# Substitutions in a nanobody against RidA

The target was the bacterial enamine deaminase RidA.

Target sequence: MDKPEFFLTPGYGEKLRDLLHYSQAVKIGNRVEISGQGGWNDDLEIPTSLEDEIAQAFRNVERTLAAAGAGWEHVVHVNSYHVGGFPPAVNETMSKLYRHYMPDHAPIWTQVGVEALGLPTMHVEIRVTAILA

Starting nanobody, numbered sequentially along the chain: EVQLVESGGGVVQPGGSLRLSCAASGFTLSNAVVYWYRQAAGIERELIARITKDGSIKYVDSVKGRFTISRDNSENTMYLQMNSLRAEDTGLYYCAAVTLNRDRYTIRTYWGQGTLVTVSS

Backbone model:
Amino acid sequence: MDKPEFFLTPGYGEKLRDLLHYSQAVKIGNRVEISGQGGWNDDLEIPTSLEDEIAQAFRNVERTLAAAGAGWEHVVHVNSYHVGGFPPAVNETMSKLYRHYMPDHAPIWTQVGVEALGLPTMHVEIRVTAILA
Amino acid sequence: EVQLVESGGGVVQPGGSLRLSCAASGFTLSNAVVYWYRQAAGIERELIARITKDGSIKYVDSVKGRFTISRDNSENTMYLQMNSLRAEDTGLYYCAAVTLNRDRYTIRTYWGQGTLVTVSS
């Protein structure tokens, strides 16, 4: 029975664990799950541009996976949550970044529109499942 | 003006004690997670102790049982009592406070300037 190991994104992850008592990633055997990542910096400030916010969310997913010894190349499943519906820029930006971060495979993807996310200025939150071979 | 000011550093012999203070102004320390860090020459700053808003305390193994973190909310001040000091405890000691700003939903981090502790025989 593999014990869960918990990990924190450097910077905001350590702060959030102490402020809100949650972790950014868990590894169970070869499987890594992460808490949903928004497009925030280490002080939870979010860019005003939607494309910049989505790009920062991808960087935060990368940073969070790296804390657990994984990367986007290990991602098999993406869940994304969106405020403000799905104007063309959403999927244009998401698919462009999928190709950039995962050039050698395409993960499965569930995309959901929601009324609100954890911070009032958020338009995107991304959680992923990664499998370490 | 928001400030954290450390005091209480100095020179002490091995086995001795020091009490560091971290006084906050311009914000309420009881609303923060408060940390003590130390930085020895040539080494990156390391977390040594932390106290959360609800009083949950964590120490790194190297200071556990020797150092005690505490908070006096009436003086808006946090303390680090350091006992059984060793040469390895020599370094610059910083306090830091982390708050979640409710109005803008952002994290604020405040740092002190540091106070020097030297443990030498």
């Amino acid at each position: 029975m593999d014990k869960p190991e918990f990990f924190l994104t450097p910077g905001y992850g350590e702060k959030l664990r102490d402020l809100l008592h949650y972790s950014q990633a868990v590894k169970i055997g070869n499987r890594v799950e992460i808490s949903g990542q928004g497009g925030w910096n280490d002080d939870l400030e979010i860019p005003t541009s939607l494309e910049d916010e989505i790009a920062q969310a991808f960087r935060n997913v990368e940073r969070t996976l790296a804390a657990a010894g994984a990367g986007w190349e290990h991602v098999v499943h993406v869940n994304s949550y969106h405020v403000g519906g799905f104007p063309p820029a959403v999927n244009e930006t998401m698919s462009k970044l999928y190709r950039h971060y995962m050039p050698d495979h395409a993960p499965i993807w569930t995309q959901v529109g929601v009324e609100a996310l954890g911070l009032p200025t958020m338009h995107v939150e991304i959680r992923v499942t990664a499998i370490l071979a | 003006e928001v400030q954290l000011v450390e005091s209480g550093g100095g020179v002490v012999q091995p086995g001795g004690s020091l009490r560091l203070s971290c006084a906050a102004s311009g914000f309420t320390l009881s609303n923060a997670v408060v940390y003590w860090y130390r930085q020895a020459a040539g080494i990156e700053r390391e977390l040594i102790a932390r106290i959360t808003k609800d009083g949950s305390i964590k120490y790194v193994d190297s200071v556990k049982g020797r150092f005690t973190i505490s908070r006096d909310n009436s003086e808006n001040t946090m303390y680090l009592q350091m006992n059984s000091l060793r040469a390895e405890d020599t370094g610059l000691y910083y306090c830091a406070a982390v708050t979640l700003n409710r109005d803008r939903y952002t994290i604020r981090t405040y740092w002190g300037q540091g106070t020097l502790v030297t443990v030498s025989s």

All structures and outcomes here were computed by comparing predicted interfaces, and none was measured.

## R50G + I107F

In the starting nanobody, the first template, Arg50 of CDR2 formed a salt bridge with target Asp18 and lay near the like-charged target Arg17. Ile107 of CDR3 rested against target Lys15, Leu19, Asp43 and Leu44, with a backbone hydrogen bond to Asp43.

Predicted affinity was lower with both replaced. The variant had no reliable binding pose, so its contacts were uncertain. Glycine cannot form the salt bridge, and phenylalanine may have fitted poorly in place of isoleucine.

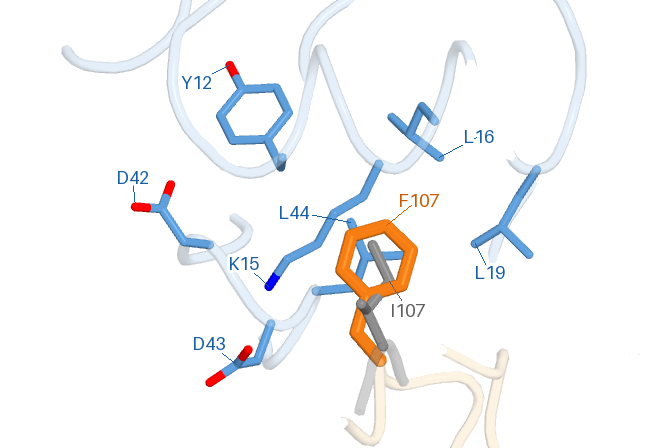
I107F is shown near target Lys15, Leu19, Asp43 and Leu44, with the old side chain gray, the new one orange and target residues blue. Each close-up shows one of several predicted models, with close polar atoms joined by dashes; a bond that most other predictions lack is treated as absent in the text.

## Y35N + K58G

Binder Tyr35, in CDR1, lay against target Asp18 and hydrogen-bonded to it. Binder Lys58, in CDR2, sat close to the positive charge of target Arg17.

The modelled interface deteriorated sharply, and the nanobody could not be placed with confidence. Asparagine was probably too short to stand in for tyrosine, although the loss of Lys58 may also have mattered.

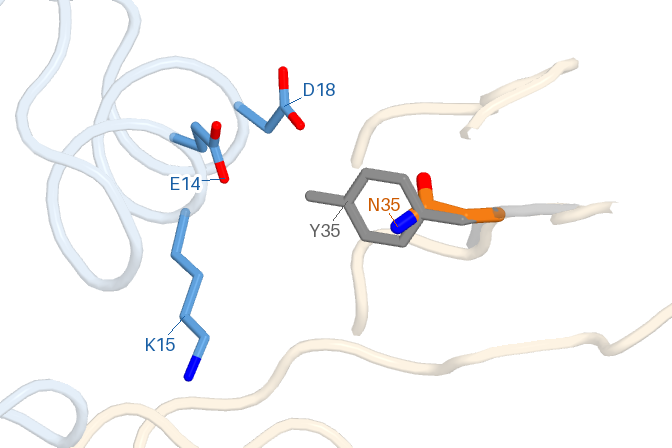
Y35N is overlaid on the template's pose beside target Glu14, Lys15 and Asp18.

## I107K

This variant changed only binder Ile107, which touched Lys15 and Leu19 on a target helix and Asp43 and Leu44 on a target loop.

Lysine was predicted to weaken binding greatly, and no dependable pose emerged. Despite the nearby Asp43, the likely problem was placing a charge between leucines, where it would lose contact with water.

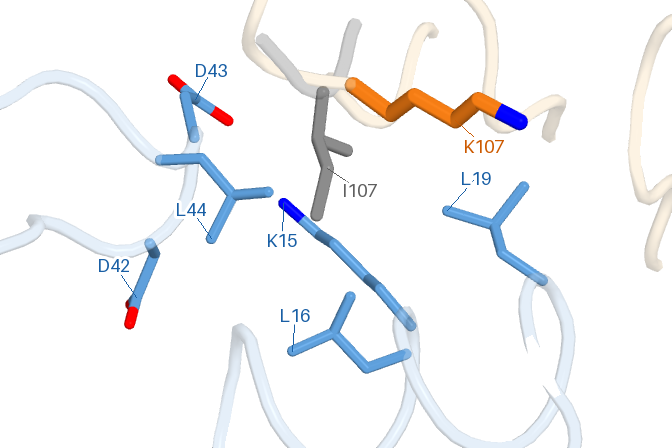
I107K is overlaid on the template's pose among target Lys15, Leu19, Asp43 and Leu44.

## V98A + T99R

In CDR3, Val98 contacted target Lys15 and Leu19, while Thr99 only grazed Leu19.

Predicted affinity fell, and the starting design remained the template. The variant's placement was uncertain. Alanine may have left a gap against the helix, or arginine may have disturbed CDR3.

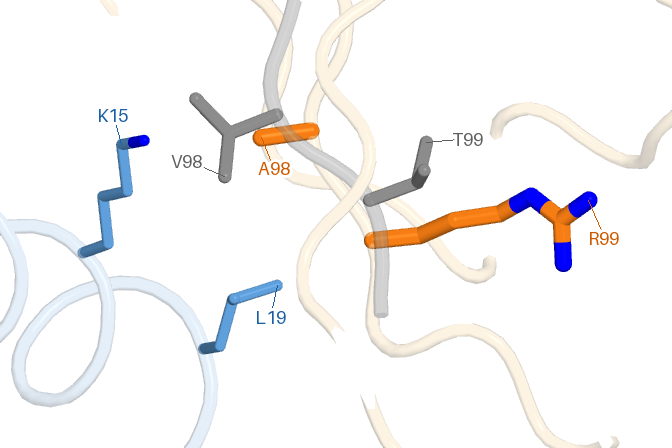
V98A and T99R appear with target Lys15 and Leu19.

## T99F

Binder Thr99, in marginal contact with target Leu19, was next replaced on its own.

The modelled interface improved, and this variant became the template. Phe99 also only brushed Leu19, but binder Thr106 gained contact with target Glu45. The contacts at position 99 did not explain the gain, which may have come indirectly through the shape of CDR3.

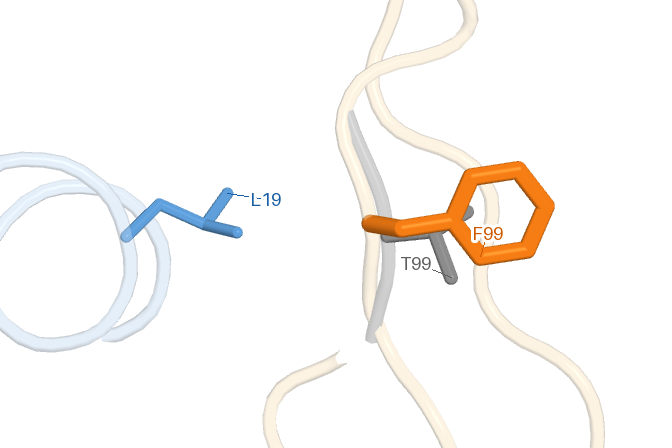
T99F is shown beside target Leu19.

## V98Y

On the template carrying Phe99, tyrosine replaced binder Val98, which lay against target Lys15 and Leu19.

Predicted affinity was essentially unchanged, and valine was retained. Tyr98 kept those contacts and hydrogen-bonded to target Asp18, while binder Ile107 and Arg108 made additional contacts. However, binder Tyr35 lost its hydrogen bond to Asp18, and binder Val33 and Arg50 lost packing against Leu19 and Asp18, respectively. The gains and losses apparently cancelled.

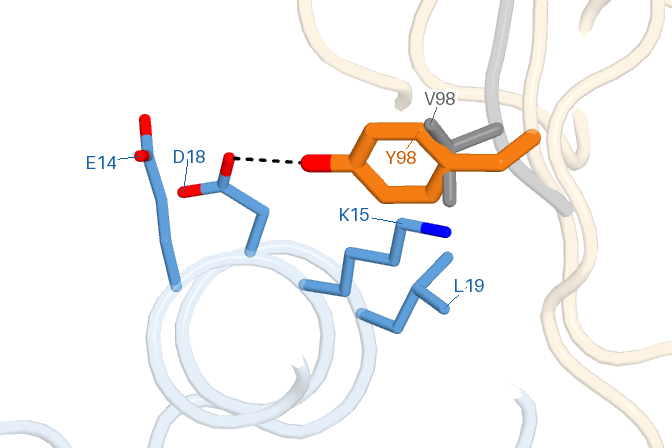
V98Y is shown with target Glu14, Lys15, Asp18 and Leu19.

## I107K on the Phe99 template

Lysine was introduced at binder position 107 again, now alongside Phe99. Ile107 still touched target Lys15, Leu19, Asp43 and Leu44.

Predicted affinity was far lower, with no trustworthy pose. Phe99 evidently did not make this largely nonpolar site receptive to a charge.

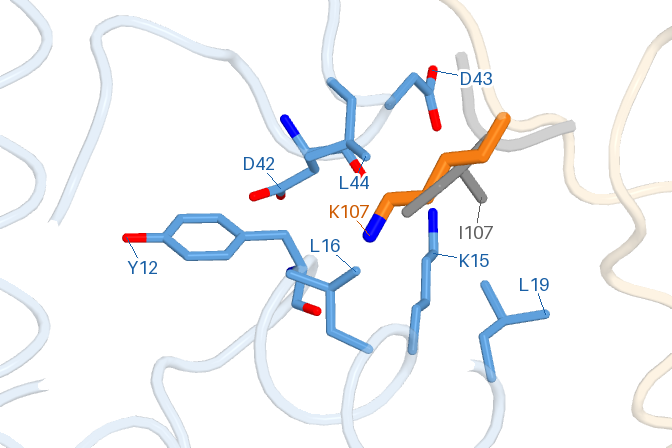
I107K is superimposed on the template's pose near target Lys15, Leu19, Asp43 and Leu44.

## V33Y + V98L

Two binder valines were enlarged together. Val33, in CDR1, touched target Asp18 and Leu19, and Val98 touched target Lys15 and Leu19.

The pair was predicted to weaken binding severely, and the pose became uncertain. Crowding against the helix was a plausible cause. Position 98 had already accommodated tyrosine, which cast more suspicion on Tyr33, but leucine has a different shape and could not be cleared.

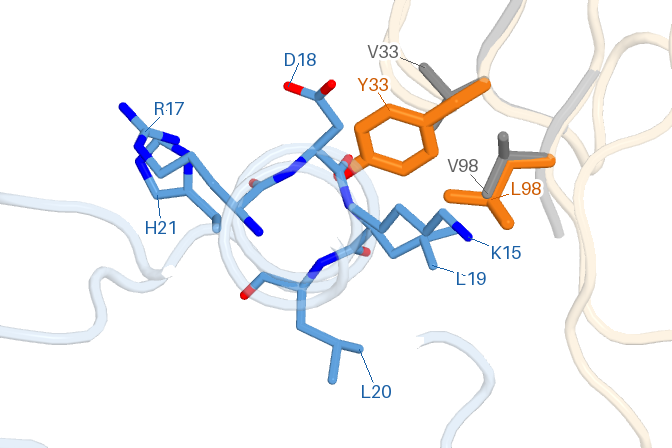
V33Y and V98L are overlaid on the template's pose near target Lys15, Arg17, Asp18 and Leu19.

## R50K + Y105M

Binder Arg50 formed the salt bridge to target Asp18, and Tyr105 of CDR3 rested on target Pro120.

The modelled interface held about level, so neither substitution was kept. Lys50 preserved the salt bridge and Met105 the contact with Pro120, although binder Val98 lost contact with target Lys15. Each replacement seemed to supply similar chemistry to the original: a positive charge at 50 and a nonpolar surface at 105.

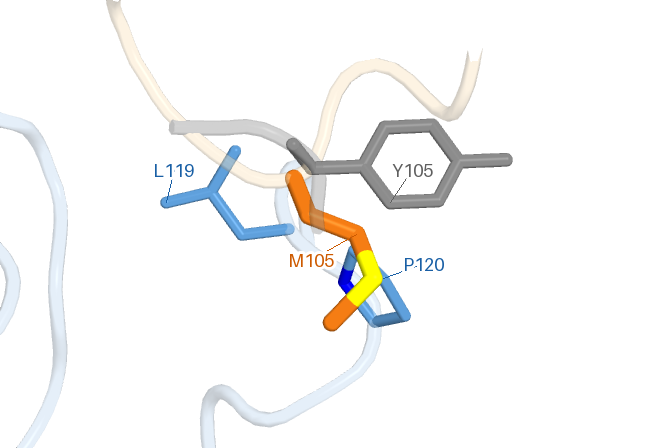
Y105M appears beside target Leu119 and Pro120.

## Y105R

Here arginine alone replaced binder Tyr105, the residue lying against target Pro120.

Predicted affinity fell. Arg105 still touched Pro120, but the nanobody shifted. The backbone hydrogen bond with target Asp43 passed from binder Ile107 to Thr109, and Ile107 exchanged target Lys15 for Leu119. Binder Lys53 reached target Leu19, while binder Thr106 left target Glu45. A positive charge may have suited the nonpolar patch around Pro120 poorly.

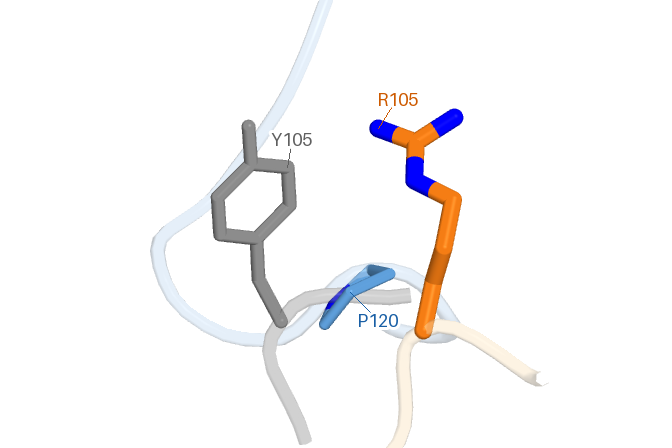
Y105R is shown beside target Pro120, with the old binder laid onto the new pose.

## R50N + L100Y

Binder Arg50 paired with target Asp18, while Leu100 of CDR3 contacted target Leu19 and Leu20.

A large fall in predicted affinity followed, and no pose could be assigned confidently. Neutral asparagine cannot preserve a salt bridge as lysine had, and tyrosine may have been too bulky or polar for the leucines. Either substitution could have been responsible.

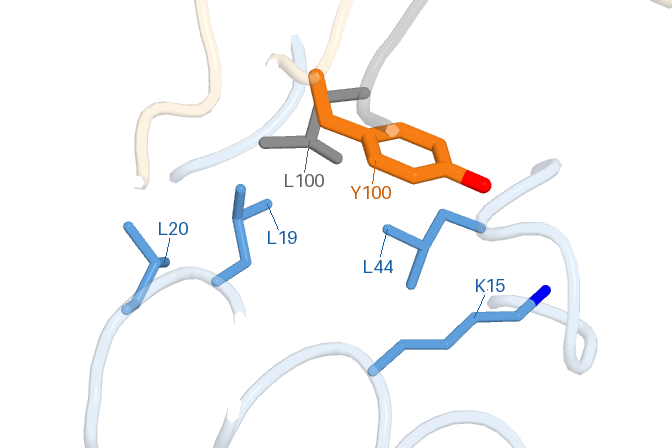
L100Y is shown with target Lys15, Leu19, Leu20 and Leu44.

## I107W

Tryptophan replaced binder Ile107, which sat among target Lys15, Leu19, Asp43 and Leu44.

The modelled interface deteriorated. Trp107 reached target Leu16, Leu19, Leu20, Leu44 and Leu119 in a shifted pose. Binder Thr109 gained packing and a backbone hydrogen bond with target Asp43, while binder Thr106 lost target Glu45. The ring matched the hydrophobic surroundings, but its bulk probably imposed a poorer overall fit.

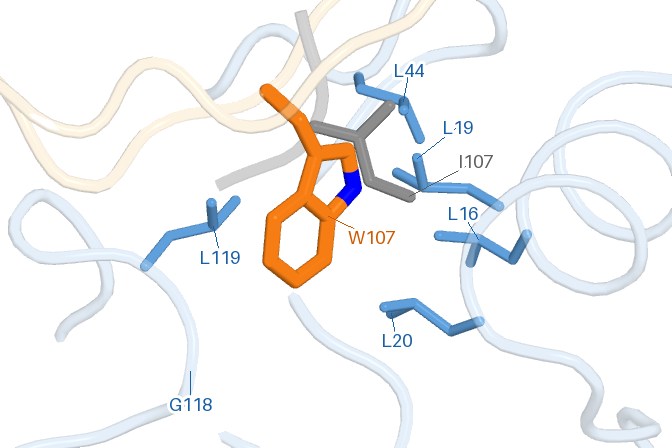
I107W is shown among target Leu16, Leu19, Leu20, Leu44 and Leu119, with the old binder laid onto the new pose.

## R104T + Y105G

In CDR3, Arg104 had no consistent contact with the target, and its neighbour Tyr105 leaned on target Pro120.

Predicted affinity rose, and both substitutions joined Phe99 in the template. Thr104 only skimmed Pro120, and Gly105 scarcely reached target Leu119, so new packing did not explain the result. Removing a positive charge or letting the loop bend more freely might have helped, but the two substitutions were not tested separately.

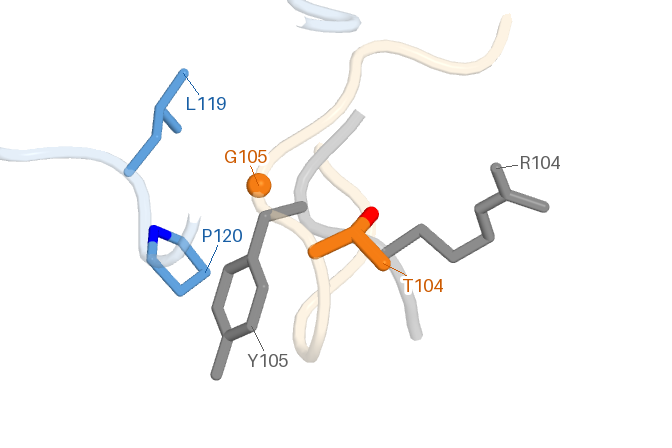
R104T and Y105G appear with target Leu119 and Pro120.

## I107E + R108H

In the new template, binder Ile107 contacted target Leu19 and Leu44, and binder Arg108 lightly touched target Glu45.

This variant's predicted affinity was much lower, and its pose was unreliable. Glutamate between leucines was the likely cause, consistent with the response to lysine at this position, though His108 may have contributed.

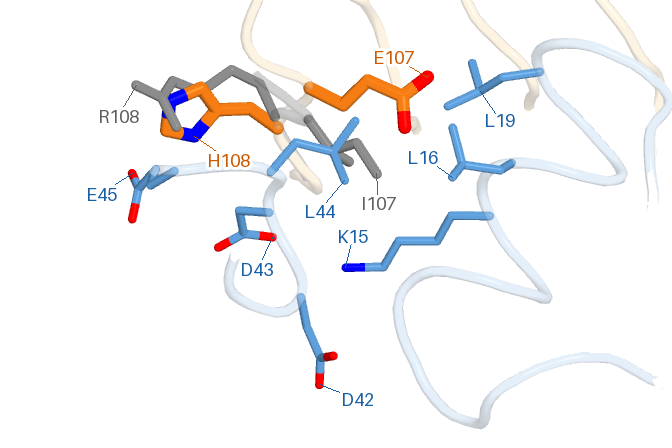
I107E and R108H are overlaid on the template's pose near target Leu19, Asp43, Leu44 and Glu45.

## K53R + T106D

Neither Lys53 in CDR2 nor Thr106 in CDR3 made a persistent target contact in this template.

Together the substitutions were predicted to strengthen binding, and both were kept. Arg53 grazed target Leu19, and Asp106 settled against target Pro120. Binder Tyr35 also gained contact with target Lys15, and binder Ile107 with target Leu20. Aspartate has no particular attraction to proline, so a better seating of the loops seemed a likelier reason than any one new contact.

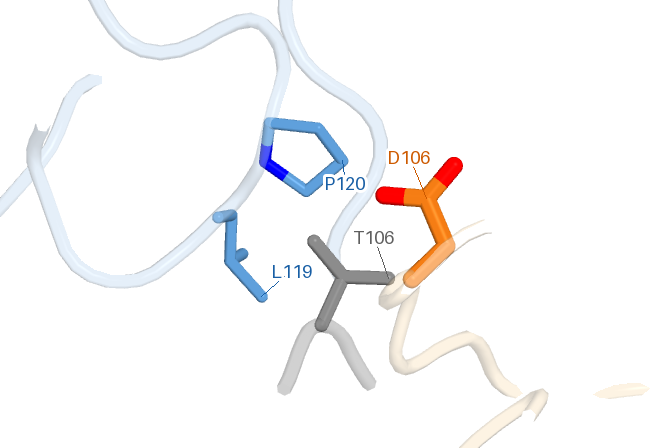
T106D is shown near target Leu119 and Pro120, with the old binder laid onto the new pose.

## K53R + T99F + R104T + Y105G + T106D

The best design overall carried these five substitutions: EVQLVESGGGVVQPGGSLRLSCAASGFTLSNAVVYWYRQAAGIERELIARITRDGSIKYVDSVKGRFTISRDNSENTMYLQMNSLRAEDTGLYYCAAVFLNRDTGDIRTYWGQGTLVTVSS

Its predicted affinity was far higher than that of the starting nanobody, and its interface was modelled with moderate confidence. Binder Lys58 now formed a salt bridge with target Glu14, and both the backbone of binder Thr109 and framework residue Trp111 hydrogen-bonded to target Asp43.

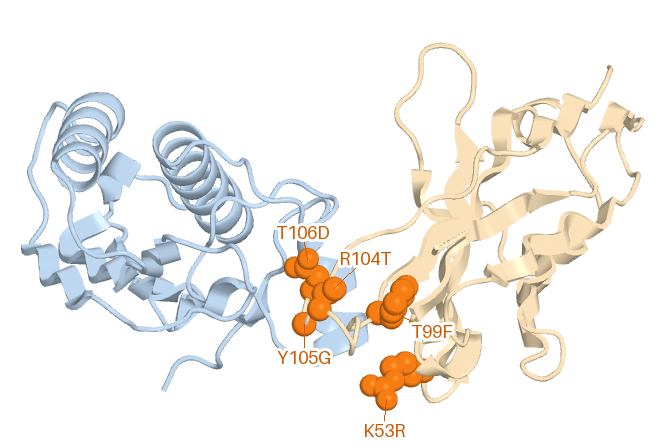
The whole final complex is shown with the target pale blue, the binder pale orange and side chains that differ from the start as orange spheres.

## What RidA wanted from a binder

The predictions favored a compact hydrophobic core around target Leu19, supplied by binder Val33, Val98 and Ile107. Isoleucine suited position 107 best of the residues tried. Every variant with a charge there fared far worse, and those with an aromatic ring also lost ground. Position 98 tolerated tyrosine without benefit, but enlarging both valines together was strongly disfavored.

Beside this core, the models favored polar partners for the target's charges. Target Asp18 took a hydrogen bond from binder Tyr35 and a salt bridge from arginine or lysine at position 50, while binder Thr109 engaged target Lys15 and Asp43. Variants lacking Tyr35 or the charge at 50 had lower predicted affinity, although each carried a second substitution.

The predicted gains came at the margins: phenylalanine at 99, threonine and glycine together at 104 and 105, and arginine at 53 together with aspartate at 106. Arginine at 105 was disfavored. Overall, the predictions favored preserving the core and the partners of Asp18 while adjusting the loop residues around them.